Researcher: The target is acylphosphatase from Xanthomonas euvesicatoria pv. vesicatoria, with this sequence: MQAARFVVSGVVQGVWYRASTRQRAVALGLVGHARNQADGSVEVVAAGSAAALDALEAWLWQGPPAATVAAVTRTACAVPPTEDFVTG

The starting design is a 77-residue minibinder: LFERIARALERAARRRDRATVKRILRVLVEMRGDRPATDERVDRIVDNEMGLVAAGELDLFEDARRFTRDALEAASQ

Here is the predicted structure of the unmutated complex.
């Protein structure tokens, strides 16, 4: 099990990005969270297989149809102490 | 005003009134003006939002409020 932290920038808050990310993450078997940050970005922390994390990253560059994604930055992180994927 | 529009959007989506959801979202997408409000794009936005509502996802009203506020602000620029 690996974990990654993604920071997504663009027009990504107020466009259903967090909820859409959760749906995709759950479908990929990932746990973690998607949260709005004060600077307008969305933080996504996900843990699971390397293949699932790669698939999530590819989707994050698209986002839901109302979003405009300008960048996705990935860093390694500790596996979060959660068994589900939540939004906030 | 934007809270009333966002609440109308949420109520329509909860009752599965796709026509009302599409009518509201088309207007909001047109007001934002940053990308074309084609039927295809509006349909994708409608289907995404209604799918999230049907799945019981959280924070949907918060995003609807912000989406609506951003549309009204863009139209006033």
């Amino acid at each position: 099990m690996q974990a990654a932290r993604f920071v997504v920038s663009g027009v990504v808050q107020g466009v259903w990005y967090r909820a859409s990310t959760r749906q995709r993450a759950v479908a990929l078997g990932l746990v973690g969270h998607a949260r709005n940050q004060a600077d307008g970005s969305v933080e996504v922390v996900a843990a699971g297989s390397a293949a699932a994390l790669d698939a999530l990253e590819a989707w994050l560059w698209q986002g839901p149809p109302a979003a405009t994604v300008a960048a996705v930055t990935r860093t390694a992180c500790a596996v979060p102490p959660t068994e589900d994927f939540v939004t906030g | 005003l934007f809270e009333r529009i966002a609440r109308a959007l949420e109520r329509a989506a909860r009752r599965r009134d796709r026509a009302t959801v599409k009518r509201i979202l088309r207007v909001l997408v047109e007001m934002r003006g940053d990308r074309p409000a084609t039927d295809e794009r509006v349909d994708r936005i409608v289907d995404n939002e209604m799918g999230l509502v049907a799945a019981g996802e959280l924070d949907l009203f918060e995003d609807a409020r912000r989406f609506t506020r951003d549309a009204l602000e863009a139209a006033s620029q």

How does it sit on the target?

Modeller: All structures and binding outcomes here are computed predictions, not laboratory measurements. The binder's third and fourth helices gather E49, L52, D63 and F67 around the target's W16. Binder residues R35, R44, I45 and N48 meet the target loop around P65. The binder's acidic E57 pairs with target R22, and its D59, E62 and D63 with target R18.

Researcher: In the first round, does E49F weaken or strengthen binding?

Modeller: It greatly weakens predicted binding. The phenylalanine lies against target W16, as the glutamate did, but the binder shifts. Its R35 loses hydrogen bonds to the target backbone at P65 and A67, and its R44 leaves P65. The ring may not fit these surroundings without displacing other contacts.

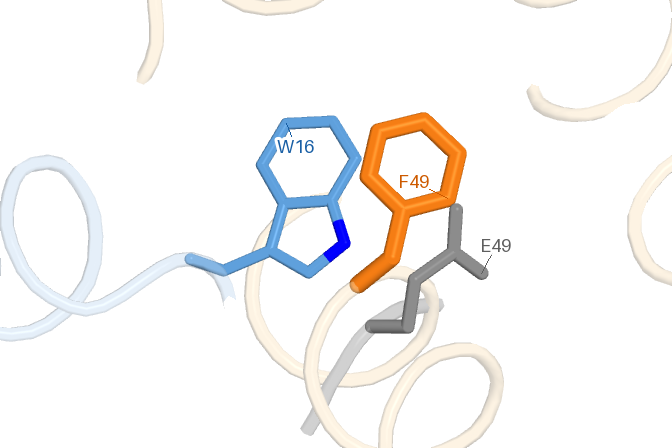
E49F beside target W16, with the old side chain gray, the new one orange and the target blue. Here and below, any dashes link polar atoms that lie close in one sampled model; the text goes by what most predictions agree on, which may be fewer bonds.

Researcher: Rate R44V: helps, hurts, or neutral?

Modeller: It hurts badly in the prediction. The arginine rested on target P65, and with valine the binder cannot be placed reliably. Valine branches close to the backbone, which may suit this spot in the third helix poorly.

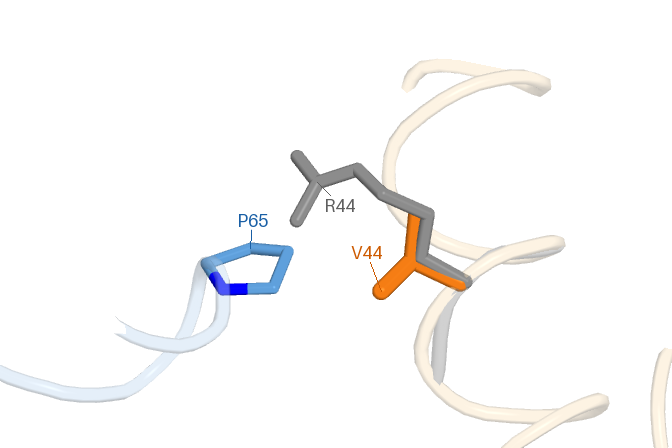
R44V near target P65, with the old binder laid onto the new pose.

Researcher: Suppose someone swaps in R44M. Is that an upgrade?

Modeller: No, the prediction is more of a wash. Methionine takes over the contact with target P65, suggesting that this position needs no positive charge. Elsewhere, binder D63 gains a hydrogen bond to the backbone of target V15, while binder D59 loses its salt bridge to target R18.

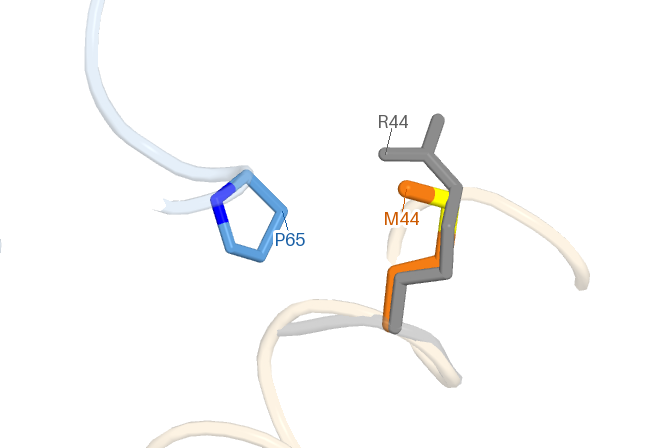
R44M beside target P65.

Researcher: How does I45L rate as a modification?

Modeller: Harmful to predicted binding, most likely. Both side chains touch target P65 and A66, but binder R35 trades its hydrogen bonds to the target's P65 and A67 for A66. Binder L60 also loses its backbone hydrogen bond to target W16. Although other bonds form, isoleucine's shape seems to seat the helix better.

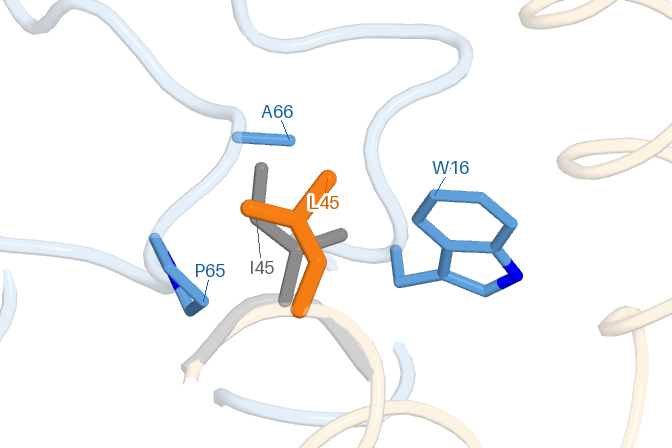
I45L with target W16, P65 and A66.

Researcher: Does T38S weaken or strengthen binding?

Modeller: Neither; predicted binding is steady. This binder loop position makes no lasting target contact with either side chain, which may be why it tolerates the change, though some contacts elsewhere rearrange.

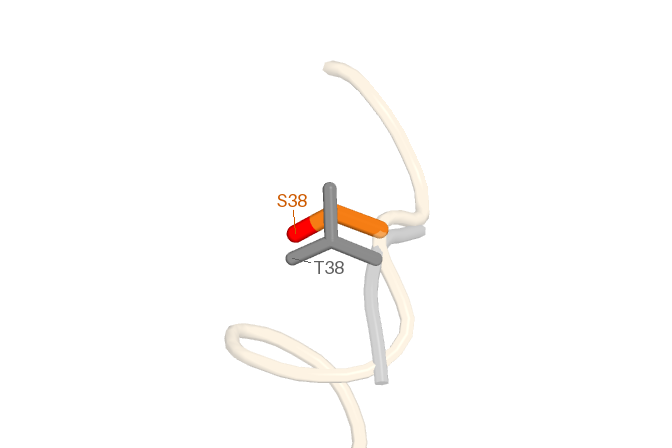
T38S, with no target residue close enough to be drawn.

Researcher: Rate E49F together with L58K: helps, hurts, or neutral?

Modeller: The pair is predicted to hurt severely. Binder L58 only grazed target A19 and T87. In a shifted pose, the lysine forms a salt bridge with target D84 but sits against the like-charged R22. Binder F49 touches target W16, while binder R35 again loses its backbone partners. E49F did similar damage alone, so the lysine cannot be singled out.

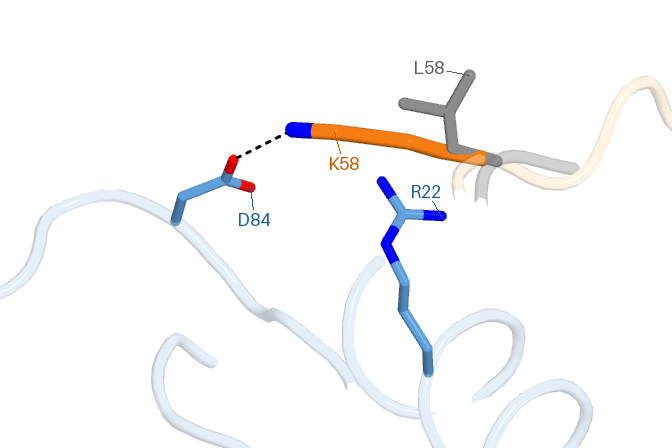
L58K near target R22 and D84, with the old binder laid onto the new pose.

Researcher: Would swapping in E62V be an upgrade?

Modeller: No, a steep predicted downgrade. The glutamate formed a salt bridge with target R18, and the valine version finds no dependable placement. Losing that charge pairing is a plausible cause, though valine might also unsettle the fourth helix.

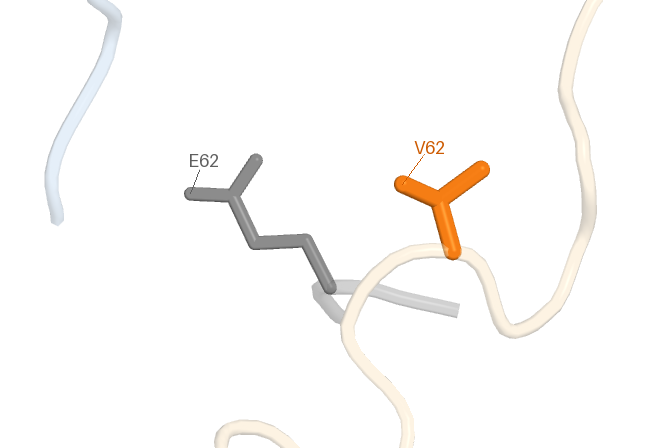
E62V, with the old binder laid onto the new pose and no target residue near enough to be drawn.

Researcher: How do L25Y and R35I rate together?

Modeller: Neutral, most likely, going by the prediction. Binder Y25 leans on target W16, which the leucine only brushed. Binder I35 gives up the arginine's hydrogen bonds for nonpolar contact with target A66. Gains and losses may cancel, but the two effects cannot be separated.

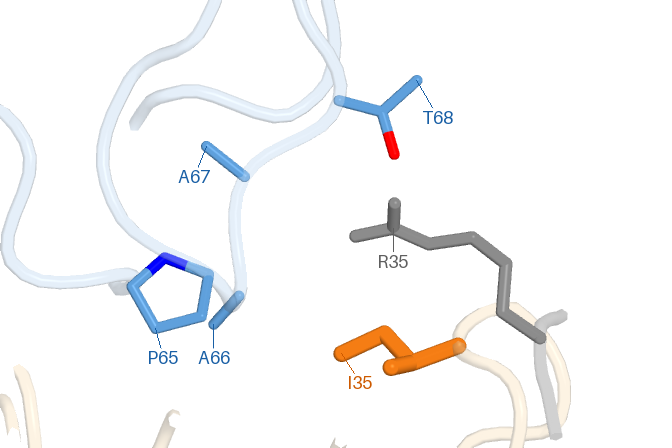
R35I with target P65, A66, A67 and T68.

Researcher: Does R66T weaken or strengthen binding?

Modeller: Neither; modelled binding holds steady. Threonine stays against target G14 but loses the arginine's contact and hydrogen bond with target Q13. That bond appears dispensable, perhaps helped by new contacts with target V15 and W16.

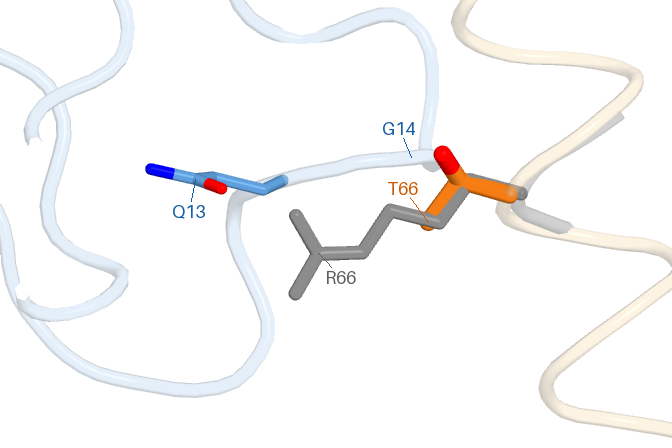
R66T beside target Q13 and G14.

Researcher: Do E57D and F67Y together help, hurt, or make no difference?

Modeller: They hurt predicted binding. The shorter binder D57 keeps the salt bridge to target R22 and the contact with A19, but no longer lies along R22 and Q23. Binder Y67 touches target V15 and W16, as phenylalanine did. The lost reach, the added hydroxyl or both could be responsible.

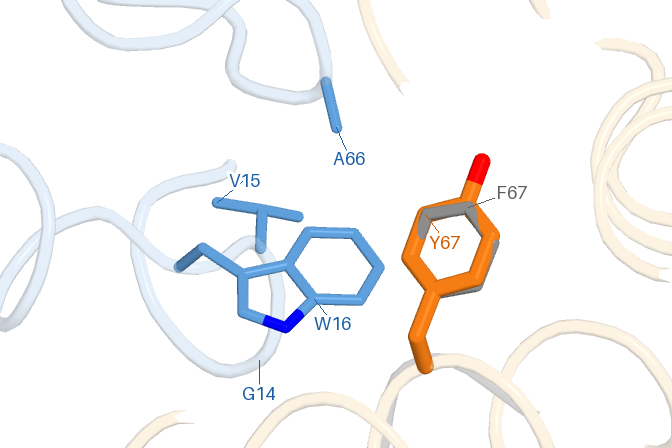
F67Y with target G14, V15, W16 and A66.

Researcher: Suppose R44A and R66Q go in together. An upgrade?

Modeller: No, they are predicted to be about even, so the start remains the working design. Even alanine reaches target P65. Glutamine, like threonine, keeps target G14 and lets go of Q13. Neither arginine seems essential.

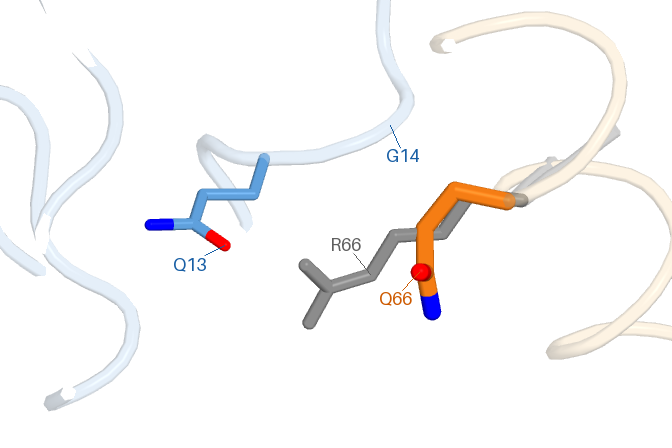
R66Q beside target Q13 and G14.

Researcher: Rate R44A with E49F as a modification.

Modeller: Beneficial to predicted binding, most likely, and both enter the working design. Binder A44 and F49 touch target P65 and W16 respectively, as their predecessors did, without the shift seen with E49F alone. Alanine at 44 thus turns a damaging change into part of a useful pair. Perhaps the smaller residue lets the helix settle with the aromatic ring against tryptophan, though the contacts do not show how.

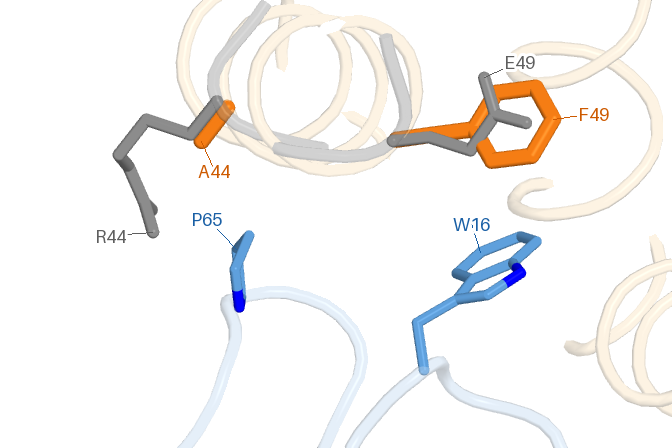
R44A and E49F with target W16 and P65.

Researcher: Does adding N48V and L58K weaken or strengthen binding?

Modeller: Neither; the prediction is level, and the pair is not kept. Binder V48 still touches target P65 but lacks the asparagine's hydrogen bond to target S20. Binder K58 bonds to the backbone of target T87, which leucine hardly reached. One effect may offset the other.

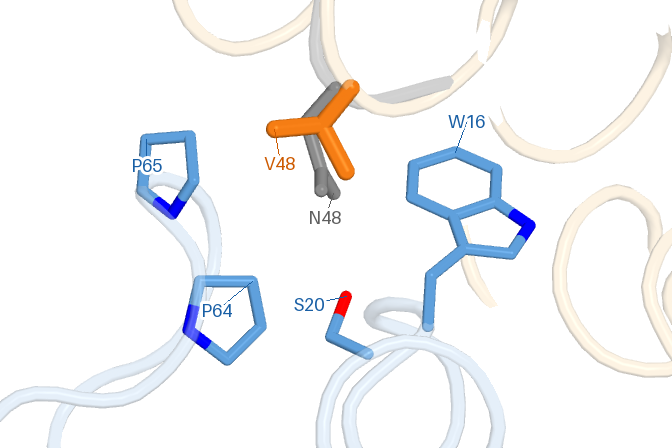
N48V with target W16, S20, P64 and P65.

Researcher: Rate R66L: helps, hurts, or neutral?

Modeller: It sharply hurts modelled binding. The pose moves, taking binder position 66 from target Q13 and G14 over to T87, and binder A44 and I45 come off target P65. Since threonine and glutamine were tolerated, this site may prefer a polar side chain, although those changes were made to the starting design.

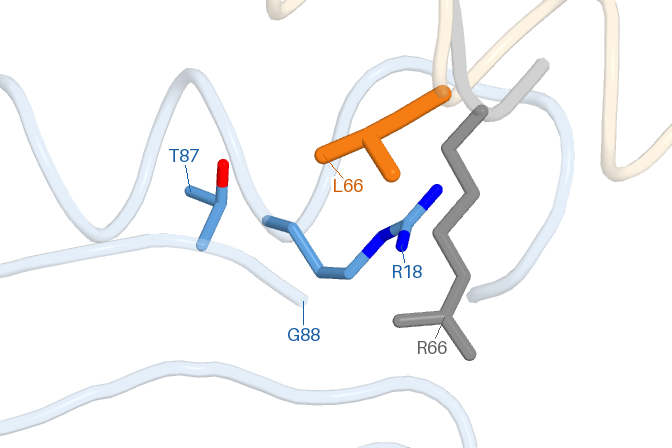
R66L with target R18, T87 and G88, with the old binder laid onto the new pose.

Researcher: Suppose L58K goes in alone. Is that an upgrade?

Modeller: Yes, a predicted upgrade, and it joins the working design. Lysine only skims target A19 and T87, as leucine did, so the contacts do not explain the gain. The result does suggest that N48V cancelled a benefit in the earlier round, possibly by losing the bond to target S20.

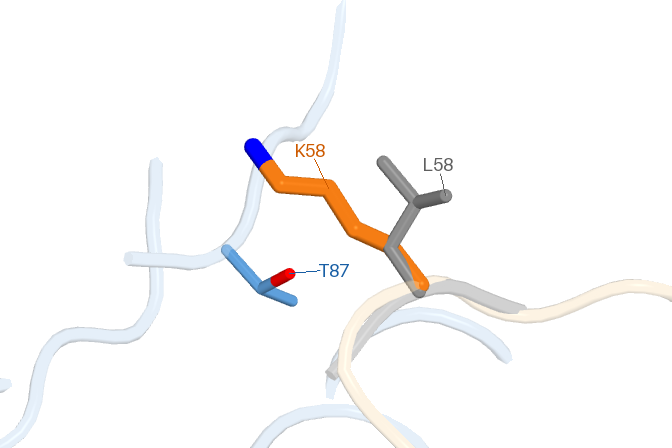
L58K beside target T87.

Researcher: How does L60V rate as a modification?

Modeller: Most likely beneficial, by the prediction, and it is carried forward. Either residue hydrogen-bonds to target W16 through its own backbone, but binder K58 now also bonds to the backbone of target T87. The smaller side chain may let the neighbouring loop settle closer.

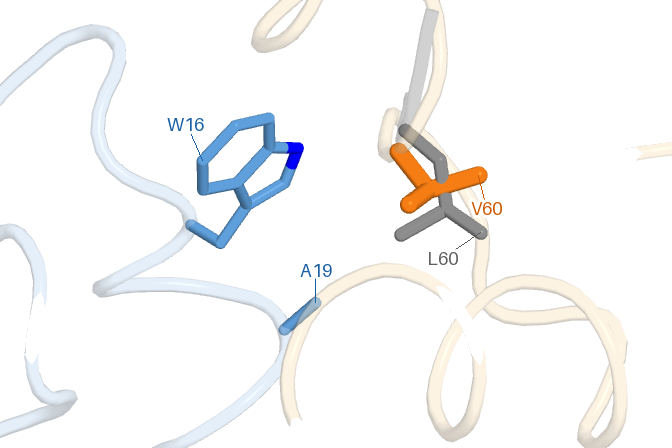
L60V with target W16 and A19.

Researcher: Which design comes out best overall?

Modeller: The one carrying R44A, E49F, L58K and L60V. Its predicted binding is far better than the start's, and its interface is modelled with confidence.

Its sequence is: LFERIARALERAARRRDRATVKRILRVLVEMRGDRPATDERVDAIVDNFMGLVAAGEKDVFEDARRFTRDALEAASQ

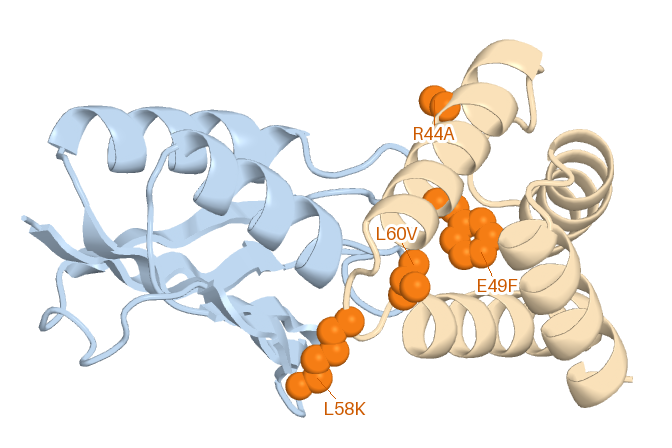
The whole final complex, with the target pale blue, the binder pale orange and the side chains that differ from the start as orange spheres.

Researcher: What does this target want from a binder?

Modeller: The predictions favor nonpolar cover for target W16 from binder F49, L52 and F67, with F49 accompanied by the small A44. Along the target's P65 loop, they favor binder I45 and N48, the latter also bonding to target S20. They favor acids facing the target's arginines: binder E57 for R22, and binder D59, E62 and D63 for R18. Nearby, the binder does best with lysine at 58 and valine at 60, while position 66 accepts several polar side chains.

The binder changes they disfavor are valine at 44 or 62, leucine at 45 or 66, E57D combined with F67Y, and phenylalanine at 49 while arginine remains at 44.